# Reshaping an antibody against CopC, change by change

The target is the copper resistance protein CopC from Alphaproteobacteria: MLKSLIVAFSLLAAGPALAQHAHGAQKGPNGGPLEDVAGVHAELVVSGETLTFHVVDEAGKPVDTAGFTGSAMLASGADRKTIQLTAGGQTLAGTAPSTIVKGTAVTLLIKTPAGKSGQAKFTTP

The starting binder is an antibody Fv: VH: EVQLVQSGAEVKKPGSSVKVSCKASGYTFTDYFMHWVRQAPGQGLEWIGEIYPEDGSTKYNQKFKDRATLTVDKSTSTAYMELSSLRSEDTAVYYCARDLDKDDLYGLGVWGQGTLVTVSS VL: DIQMTQSPSSVSASVGDRVTITCKASQSIFIVLAWYQQKPGKSPKLLIYKADTLQSGVPSRFSDSGSGTDFTLTISSLQPEDFATYFCQQSMYYPYTFGGGTKVEIK

This is the structural model for those sequences.
């Protein structure tokens, strides 16, 4: 196969076109914001009081979250609260004490079964 | 350089009030929660509460909510803690402290020098 | 409120010793735990946050392990500047609470 495939990777990868994806410009398969965290990608989906993070690998394939642990901090101005997340097959999810409004800052903190920790920041859609 | 500079030591009588100031510099004052923590002589640390300077919203340790008042002056980048109905057990060093990161609550990264408040008759 | 129980309350040690300090939370706080060092007459100084992340400028001889309820601060080889009181603190739940402190003294 051609050097142009490798060069296309280099052109696409003159930096991860790369660096912009690291800032959460991307949307996941469920239309939610997608961020890198602890070596995986997490997509945030909010429904009422429920935060759900869909976890995928770098190729976009779902990751089994068994053994993952995590928390989410929700902040809307001065109103901030931390909730514990529960693994749900390919998700990490938790329930806020009240309806989650659009524009809430969310800080995801997770730890993988291998002990790798990471943090990602979202704004709720 | 991020700094928190507190007002000087105070000697108060039981039943009075004290207001401690904390002047912030070197960062955007309205972006970070400010906390107040006290330490009685020879004792551990006790969280009093926090204030979000952008809108003045507060959260208090229930132990203090009837006596403590946290406020800010955004124009001077100064936080205040007022403690009323003082008792001898309120004798402590009072600290202001800022979160390490503006979006996180994982550690108090910047501390004032402390203000000794002594309550005695 | 989340009770944070530190042990021991004091330890006598020599320069070069390994020192371990434990912190136990009354319920799970995940990894939302910080460690502070305080020298007499000084403000607390943040050493570690998120249970295992060293604050900038903190020597690598300081480390933490733990998640959930049980956490351990380790000083791998005690130096003269490490004689101080150490506090753990949780910020998973309001009100934020501190351990009672561990005083590390010269033997």
């Amino acid at each position: 196969m051609l050097k142009s495939l490798i060069v296309a990777f280099s052109l696409l990868a003159a930096g991860p076109a790369l660096a912009q994806h690291a800032h959460g410009a991307q949307k996941g398969p469920n239309g939610g914001p997608l961020e890198d965290v602890a070596g995986v990608h997490a997509e945030l989906v909010v429904s009422g009081e429920t935060l759900t993070f869909h976890v995928v690998d770098e190729a976009g394939k779902p990751v089994d979250t068994a053994g993952f642990t995590g928390s989410a901090m929700l902040a809307s101005g001065a109103d901030r609260k931390t909730i514990q997340l529960t693994a749900g097959g390919q998700t990490l999810a938790g329930t806020a004490p009240s309806t989650i409004v659009k524009g809430t800052a969310v800080t995801l903190l997770i730890k993988t079964p291998a002990g790798k920790s990471g943090q990602a920041k979202f704004t709720t859609p | 350089e991020v700094q928190l500079v507190q007002s000087g030591a105070e000697v108060k009588k039981p039943g009075s009030s004290v207001k401690v100031s904390c002047k912030a510099s070197g960062y955007t004052f309205t972006d970070y929660f400010m906390h107040w923590v006290r330490q009685a002589p020879g004792q551990g640390l006790e969280w009093i509460g926090e204030i979000y300077p952008e809108d003045g919203s507060t959260k208090y340790n229930q132990k203090f909510k009837d006596r403590a008042t946290l406020t800010v002056d955004k124009s001077t980048s100064t936080a205040y803690m007022e403690l009323s109905s003082l008792r001898s057990e309120d004798t402590a060093v009072y600290y202001c402290a800022r979160d390490l990161d503006k979006d996180d609550l994982y550690g108090l990264g910047v501390w004032g020098q402390g203000t000794l408040v002594t309550v005695s008759s | 409120d989340i009770q944070m129980t530190q042990s021991p309350s004091s330890v006598s040690a020599s320069v070069g010793d390994r020192v371990t300090i434990t912190c136990k939370a009354s319920q799970s706080i995940f990894i939302v735990l910080a460690w502070y060092q305080q020298k007499p007459g000084k403000s607390p100084k943040l050493l570690i946050y998120k249970a295992d992340t060293l604050q900038s400028g903190v020597p690598s001889r300081f480390s933490d392990s733990g998640s959930g309820t049980d956490f351990t601060l380790t000083i791998s080889s005690l130096q003269p500047e490490d004689f101080a009181t150490y506090f753990c603190q949780q910020s998973m739940y309001y009100p934020y609470t501190f351990g009672g402190g561990t005083k590390v003294e010269i033997k």

Binder residues are labelled HC (heavy chain) or LC (light chain), and unlabelled residues belong to CopC. Numbering runs sequentially along each chain rather than following an antibody scheme.

The site lies mostly on CopC's strands. The heavy chain meets the loop residues Gly77 and Ala78, nearby Met73, and two positive charges, Arg80 and Lys121. The light chain covers the surface around Ser71, Thr82, Gln84 and Leu109. All structures and binding effects here are computed, not measured, and may be mistaken.

## HC Asp55→Val

HC Asp55, in CDR-H2, only grazes Ala78. With valine in its place, the model reports essentially unaltered binding. Valine grazes the same residue, suggesting that the charge matters little here. The starting design remains the running best.

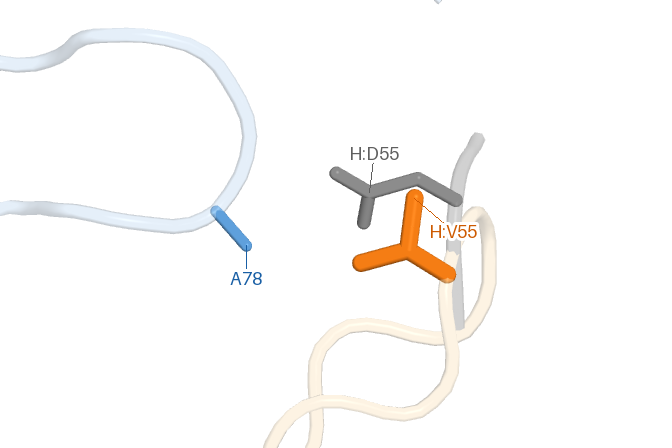
HC Asp55→Val beside Ala78, with the old side chain in gray, the new one in orange and target residues in blue. Throughout, dashed lines are the polar contacts of just the one model drawn; the description keeps to bonds found in a majority of the models.

## HC Asp103→Trp

In CDR-H3, HC Asp103 forms a salt bridge with Lys121. With tryptophan, the binder is predicted to hold CopC about as firmly. The ring lies against Met73, Ala105 and Lys121, while HC Asp104 gains a hydrogen bond to Thr107. These gains may simply offset the lost bridge, and the change is not kept.

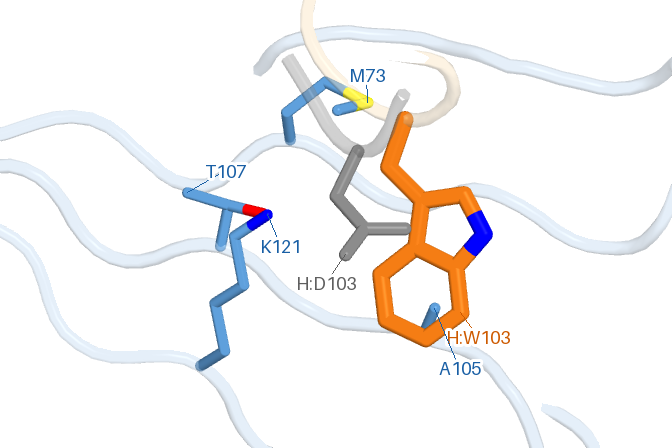
HC Asp103→Trp with Met73, Ala105, Thr107 and Lys121.

## HC Asp103→Glu + HC Asp104→Tyr + HC Tyr106→Phe

Both aspartates pair with Lys121, and HC Tyr106 rests on Leu109. The computed consequence of changing all three is that binding holds about level.

HC Glu103 keeps its salt bridge and touches Ala105, HC Tyr104 covers Met73, Thr107 and Leu109, and HC Phe106 meets Leu109 and Gln119. However, HC Leu105 leaves Met73 and Arg80, and LC Ile31 leaves Leu109. The candidate seems to trade one set of contacts for another, and is set aside.

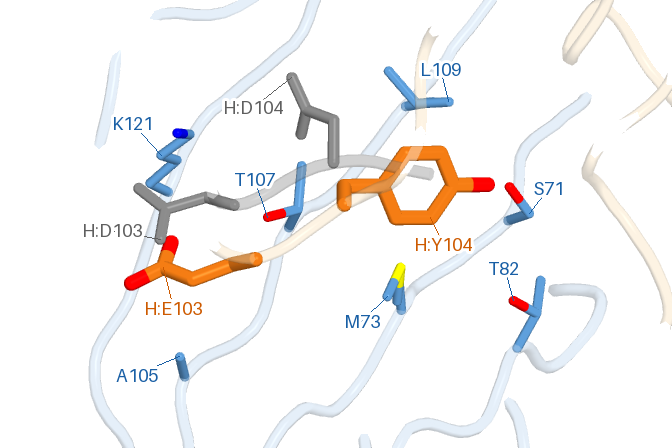
HC Asp103→Glu + HC Asp104→Tyr among target residues including Met73, Ala105, Thr107, Leu109 and Lys121.

## HC Ser57→Tyr

HC Ser57, in CDR-H2, sits against Ala78. In the prediction, the tyrosine variant looks like a far worse binder than the running best. No reliable bound arrangement emerges, so crowding of the target loop by the large ring is only a guess. Serine stays.

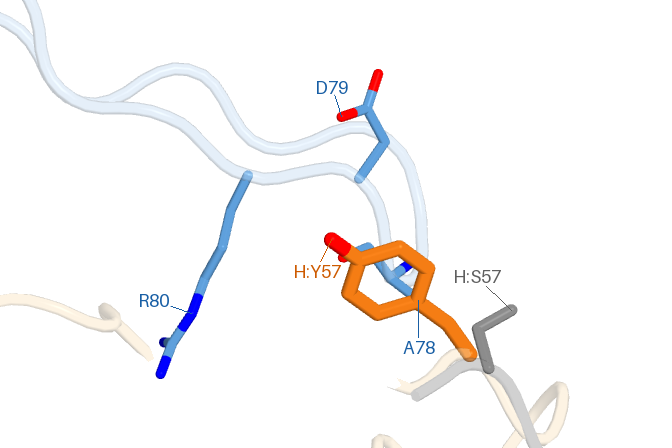
HC Ser57→Tyr overlaid on the earlier design's pose, near Ala78, Asp79 and Arg80.

## HC Tyr52→Trp

HC Tyr52, also in CDR-H2, leans on Gly77 and Ala78. Against the running best, tryptophan is predicted to leave binding much the same. The larger ring touches the same residues, apparently adding nothing useful, and is not adopted.

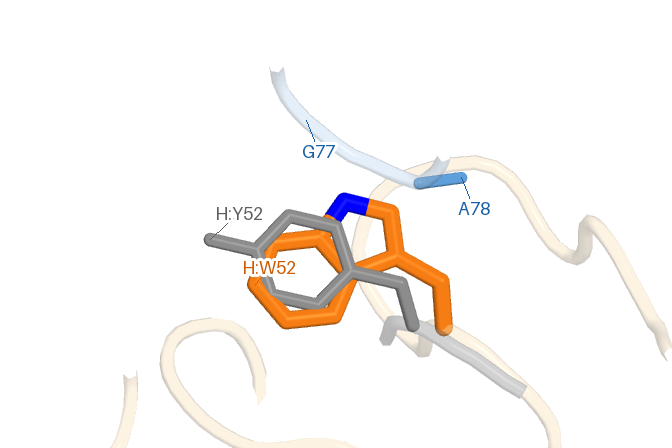
HC Tyr52→Trp next to Gly77 and Ala78.

## HC Asp99→Glu

HC Asp99, in CDR-H3, makes a salt bridge with Arg80. For glutamate, the model returns improved binding. The bridge persists, and the extra methylene may let the carboxylate meet the arginine with less strain. This candidate becomes the running best.

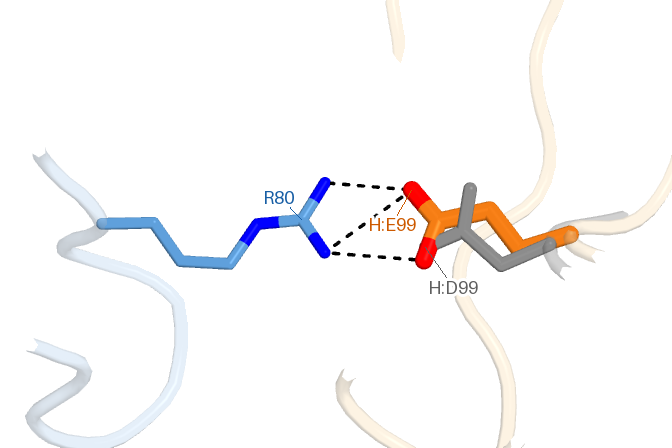
HC Asp99→Glu with Arg80.

## HC Tyr32→Phe

HC Tyr32, in CDR-H1, has no lasting contact with CopC. With phenylalanine, the binder is expected to hold on about as firmly as before. The new ring makes no steady contact either, which probably explains why the hydroxyl is dispensable. The running best is unchanged.

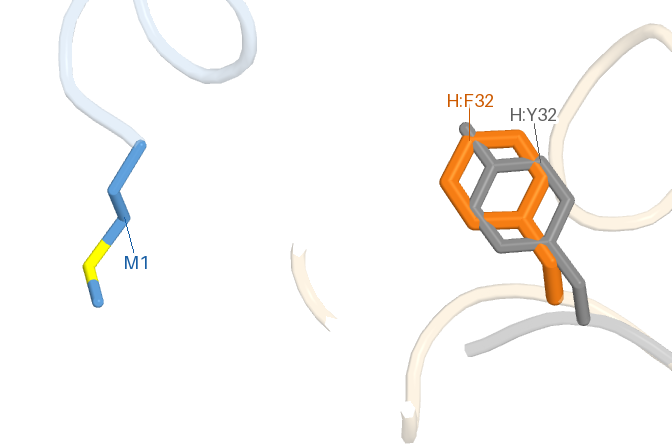
HC Tyr32→Phe, drawn with the target's Met1.

## HC Tyr32→Phe + HC Tyr52→Leu + HC Asp103→Gly

In the running best, HC Tyr32 has no steady target partner, HC Tyr52 touches Gly77 and Ala78, and HC Asp103 now only brushes Met73 and Arg80. When the three change together, predicted binding improves.

HC Phe32 still lacks a partner, HC Leu52 rests on Gly77, and the backbone of HC Gly103 hydrogen-bonds to Arg80. Glycine's flexibility may allow that bond, but this candidate cannot assign credit to any one change. All three are carried forward.

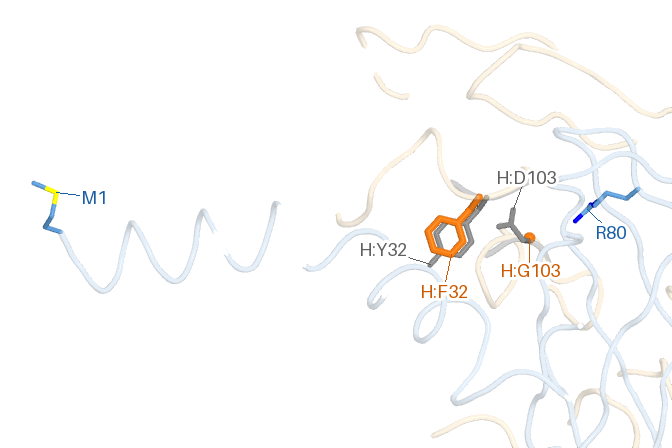
HC Asp103→Gly + HC Tyr32→Phe, drawn with Met1 and Arg80.

## HC Leu52→Tyr

HC Leu52 touches Gly77, and this candidate restores the original tyrosine. As modelled, it looks like a far worse binder, with no dependable placement on CopC. Leucine therefore matters in this background and stays. Since both tyrosine and tryptophan are tolerated earlier, size alone is no explanation. The accompanying changes may have altered what fits here.

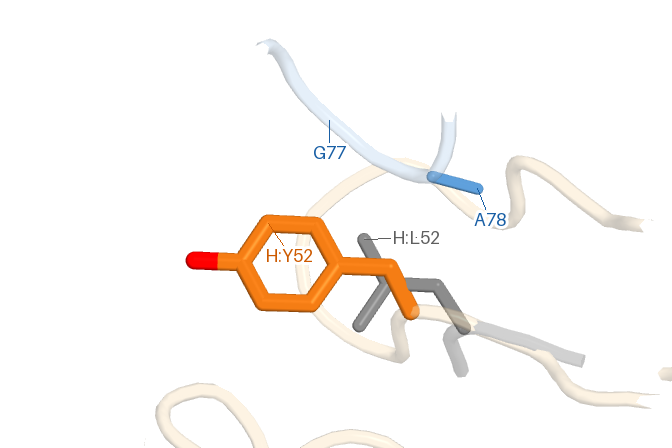
HC Leu52→Tyr near Gly77 and Ala78.

## LC Met92→Leu

LC Met92, in CDR-L3, stretches across Ser71, Thr82 and Gln84. Leucine is predicted to make a far poorer binder than the running best. It touches only Thr82, adding a backbone hydrogen bond there, while LC Ser28 loses its backbone bond to Gln84. A branched side chain probably cannot span the strands as flexible methionine does, and methionine is retained.

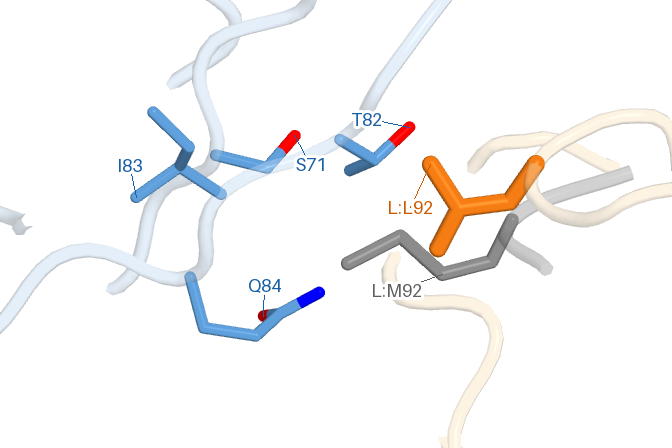
LC Met92→Leu with Ser71, Thr82, Ile83 and Gln84.

## LC Tyr96→Glu

LC Tyr96, also in CDR-L3, makes only glancing contact with Arg80. The model's result for glutamate is severely impaired binding. The complex is too uncertain for contacts to explain this. The ring may support the junction between the chains, or another acid may repel HC Glu50 and HC Glu99, which already pair with Arg80. The change is dropped.

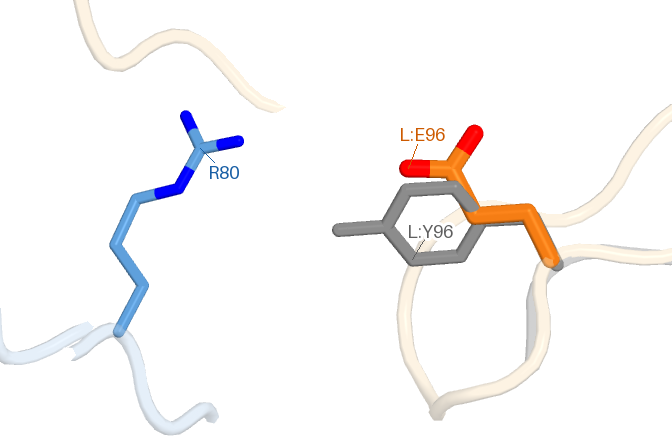
LC Tyr96→Glu overlaid on the earlier design's pose, beside Arg80.

## LC Val32→Leu

LC Val32, in CDR-L1, scarcely reaches Ser71 and Leu109. With leucine, the binder is predicted to hold CopC more firmly.

The longer side chain settles against Leu109, plausibly filling a hydrophobic gap. HC Tyr106 shifts from Thr107 and Leu109 to Gln119, where it packs and hydrogen-bonds, and LC Ser28 loses its backbone bond to Gln84. This is the new running best.

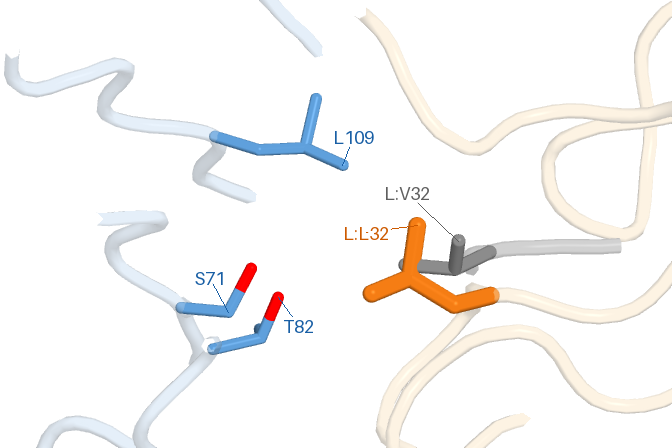
LC Val32→Leu with Ser71, Thr82 and Leu109.

## HC Glu50→Tyr + HC Asp104→Tyr + LC Met92→Thr

HC Glu50, in CDR-H2, forms a salt bridge with Arg80, and HC Asp104 forms one with Lys121. LC Met92 now lies along Thr82, Ile83 and Gln84. The computed effect of this combination is that binding worsens.

HC Tyr50 packs against and hydrogen-bonds to Ala78 and Arg80. HC Tyr104 bonds to Ser71 and covers Met73, Thr107 and Leu109. LC Thr92 holds Thr82, while LC Ser28 and LC Tyr93 gain bonds to Gln84. But both salt bridges disappear, HC Gly103 and HC Leu105 release Arg80, and LC Lys50 leaves Leu109. The new contacts apparently fail to repay these losses, though no single change can be blamed. None is kept.

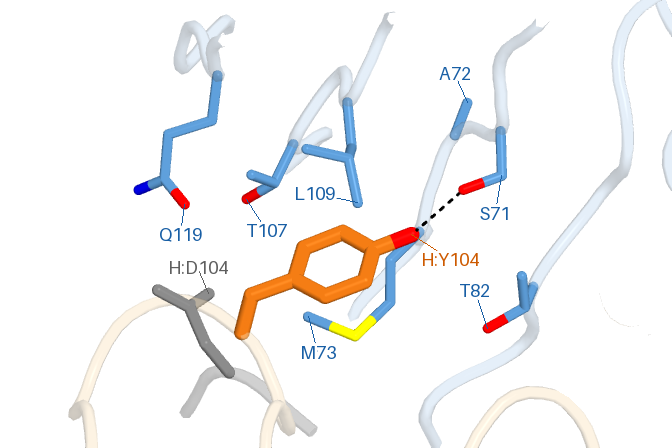
HC Asp104→Tyr among target residues including Ser71, Met73, Thr107 and Leu109.

## LC Leu32→Phe

LC Leu32 sits against Leu109. The modelled phenylalanine variant looks far weaker than the running best. Its ring reaches Ser71 and Thr82 as well as Leu109, but LC Ser28 loses a hydrogen bond to Gln84 and LC Lys50 comes off Leu109. The ring may overfill the space and displace its neighbours, so leucine stays.

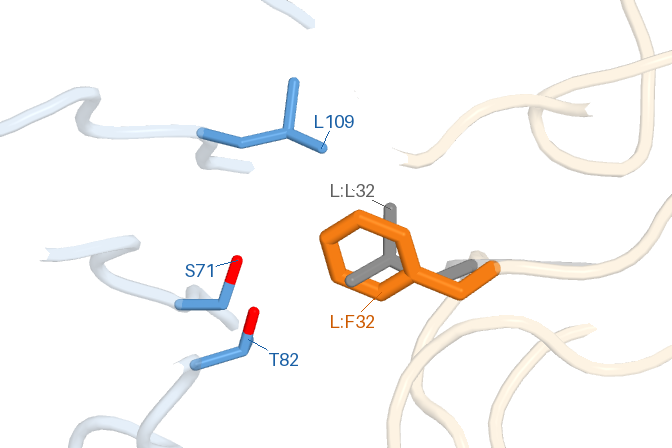
LC Leu32→Phe with Ser71, Thr82 and Leu109.

## HC Ser57→Gly

By now, HC Ser57 only skims Ala78. Against the running best, glycine is predicted to give a better binder.

Its own contact stays marginal, but HC Asp55 and HC Lys59 gain hydrogen bonds to the backbones of Ala78 and Arg80, respectively. HC Tyr106 returns to Leu109 as LC Ile31 and LC Lys50 leave it. Removing the side chain may let CDR-H2 settle closer, which would also fit the poor prediction for tyrosine here. Glycine is carried forward.

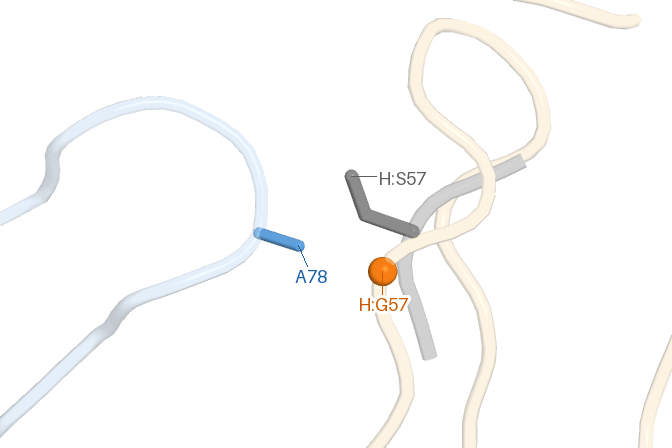
HC Ser57→Gly beside Ala78.

## HC Glu99→Trp

HC Glu99 is salt-bridged to Arg80. For tryptophan, the model gives greatly impaired binding. The ring hardly meets Arg80, and HC Lys59 and HC Leu105 lose their contacts with it, although LC Tyr96 gains a hydrogen bond there. Lost charge and added bulk probably both contribute. Glutamate remains.

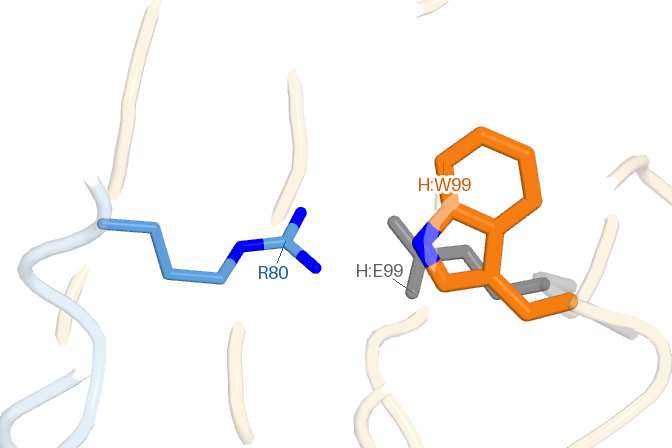
HC Glu99→Trp with Arg80.

## The resulting design

The best design overall is: VH: EVQLVQSGAEVKKPGSSVKVSCKASGYTFTDFFMHWVRQAPGQGLEWIGEILPEDGGTKYNQKFKDRATLTVDKSTSTAYMELSSLRSEDTAVYYCARELDKGDLYGLGVWGQGTLVTVSS VL: DIQMTQSPSSVSASVGDRVTITCKASQSIFILLAWYQQKPGKSPKLLIYKADTLQSGVPSRFSDSGSGTDFTLTISSLQPEDFATYFCQQSMYYPYTFGGGTKVEIK

It carries HC Tyr32→Phe + HC Tyr52→Leu + HC Ser57→Gly + HC Asp99→Glu + HC Asp103→Gly + LC Val32→Leu. It is predicted to bind far better than the start, with a confidently modelled interface.

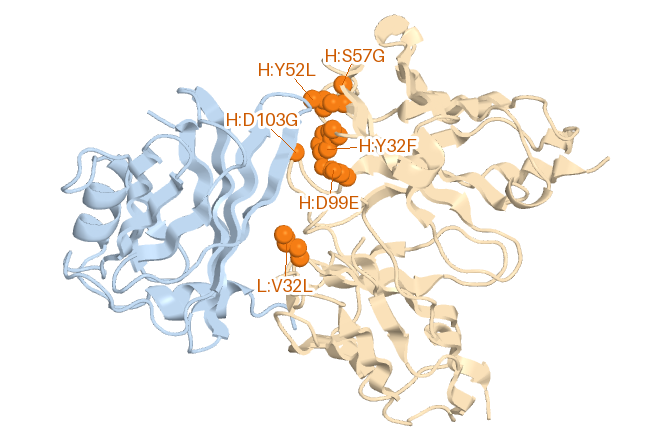
The whole final complex, with CopC in pale blue, the binder in pale orange and side chains that differ from the start as orange spheres.

## What CopC wants from a binder

The predictions favor a network built around Arg80: glutamates at HC 50 and HC 99, hydrogen bonds from LC Tyr94 and the HC Gly103 backbone, and packing from HC Phe33 and HC Leu105. HC Asp104 adds a salt bridge to Lys121. Beside the Gly77–Ala78 loop, they favor glycine at HC 57 and, in the later background, leucine at HC 52.

Across the strands, they favor hydrophobic side chains of matched shape: leucine at LC 32 against Leu109, and methionine at LC 92 reaching from Ser71 to Gln84. LC Phe30 covers a broad patch, though it is never varied, and HC Tyr106 spans Leu109 and Gln119.

They argue against bulky rings at HC 57, HC 99 and LC 32, leucine at LC 92, and glutamate at LC 96. Extra aromatic contact alone brings no predicted gain in these candidates, so look first for modest adjustments of reach and flexibility that keep the Arg80 network intact.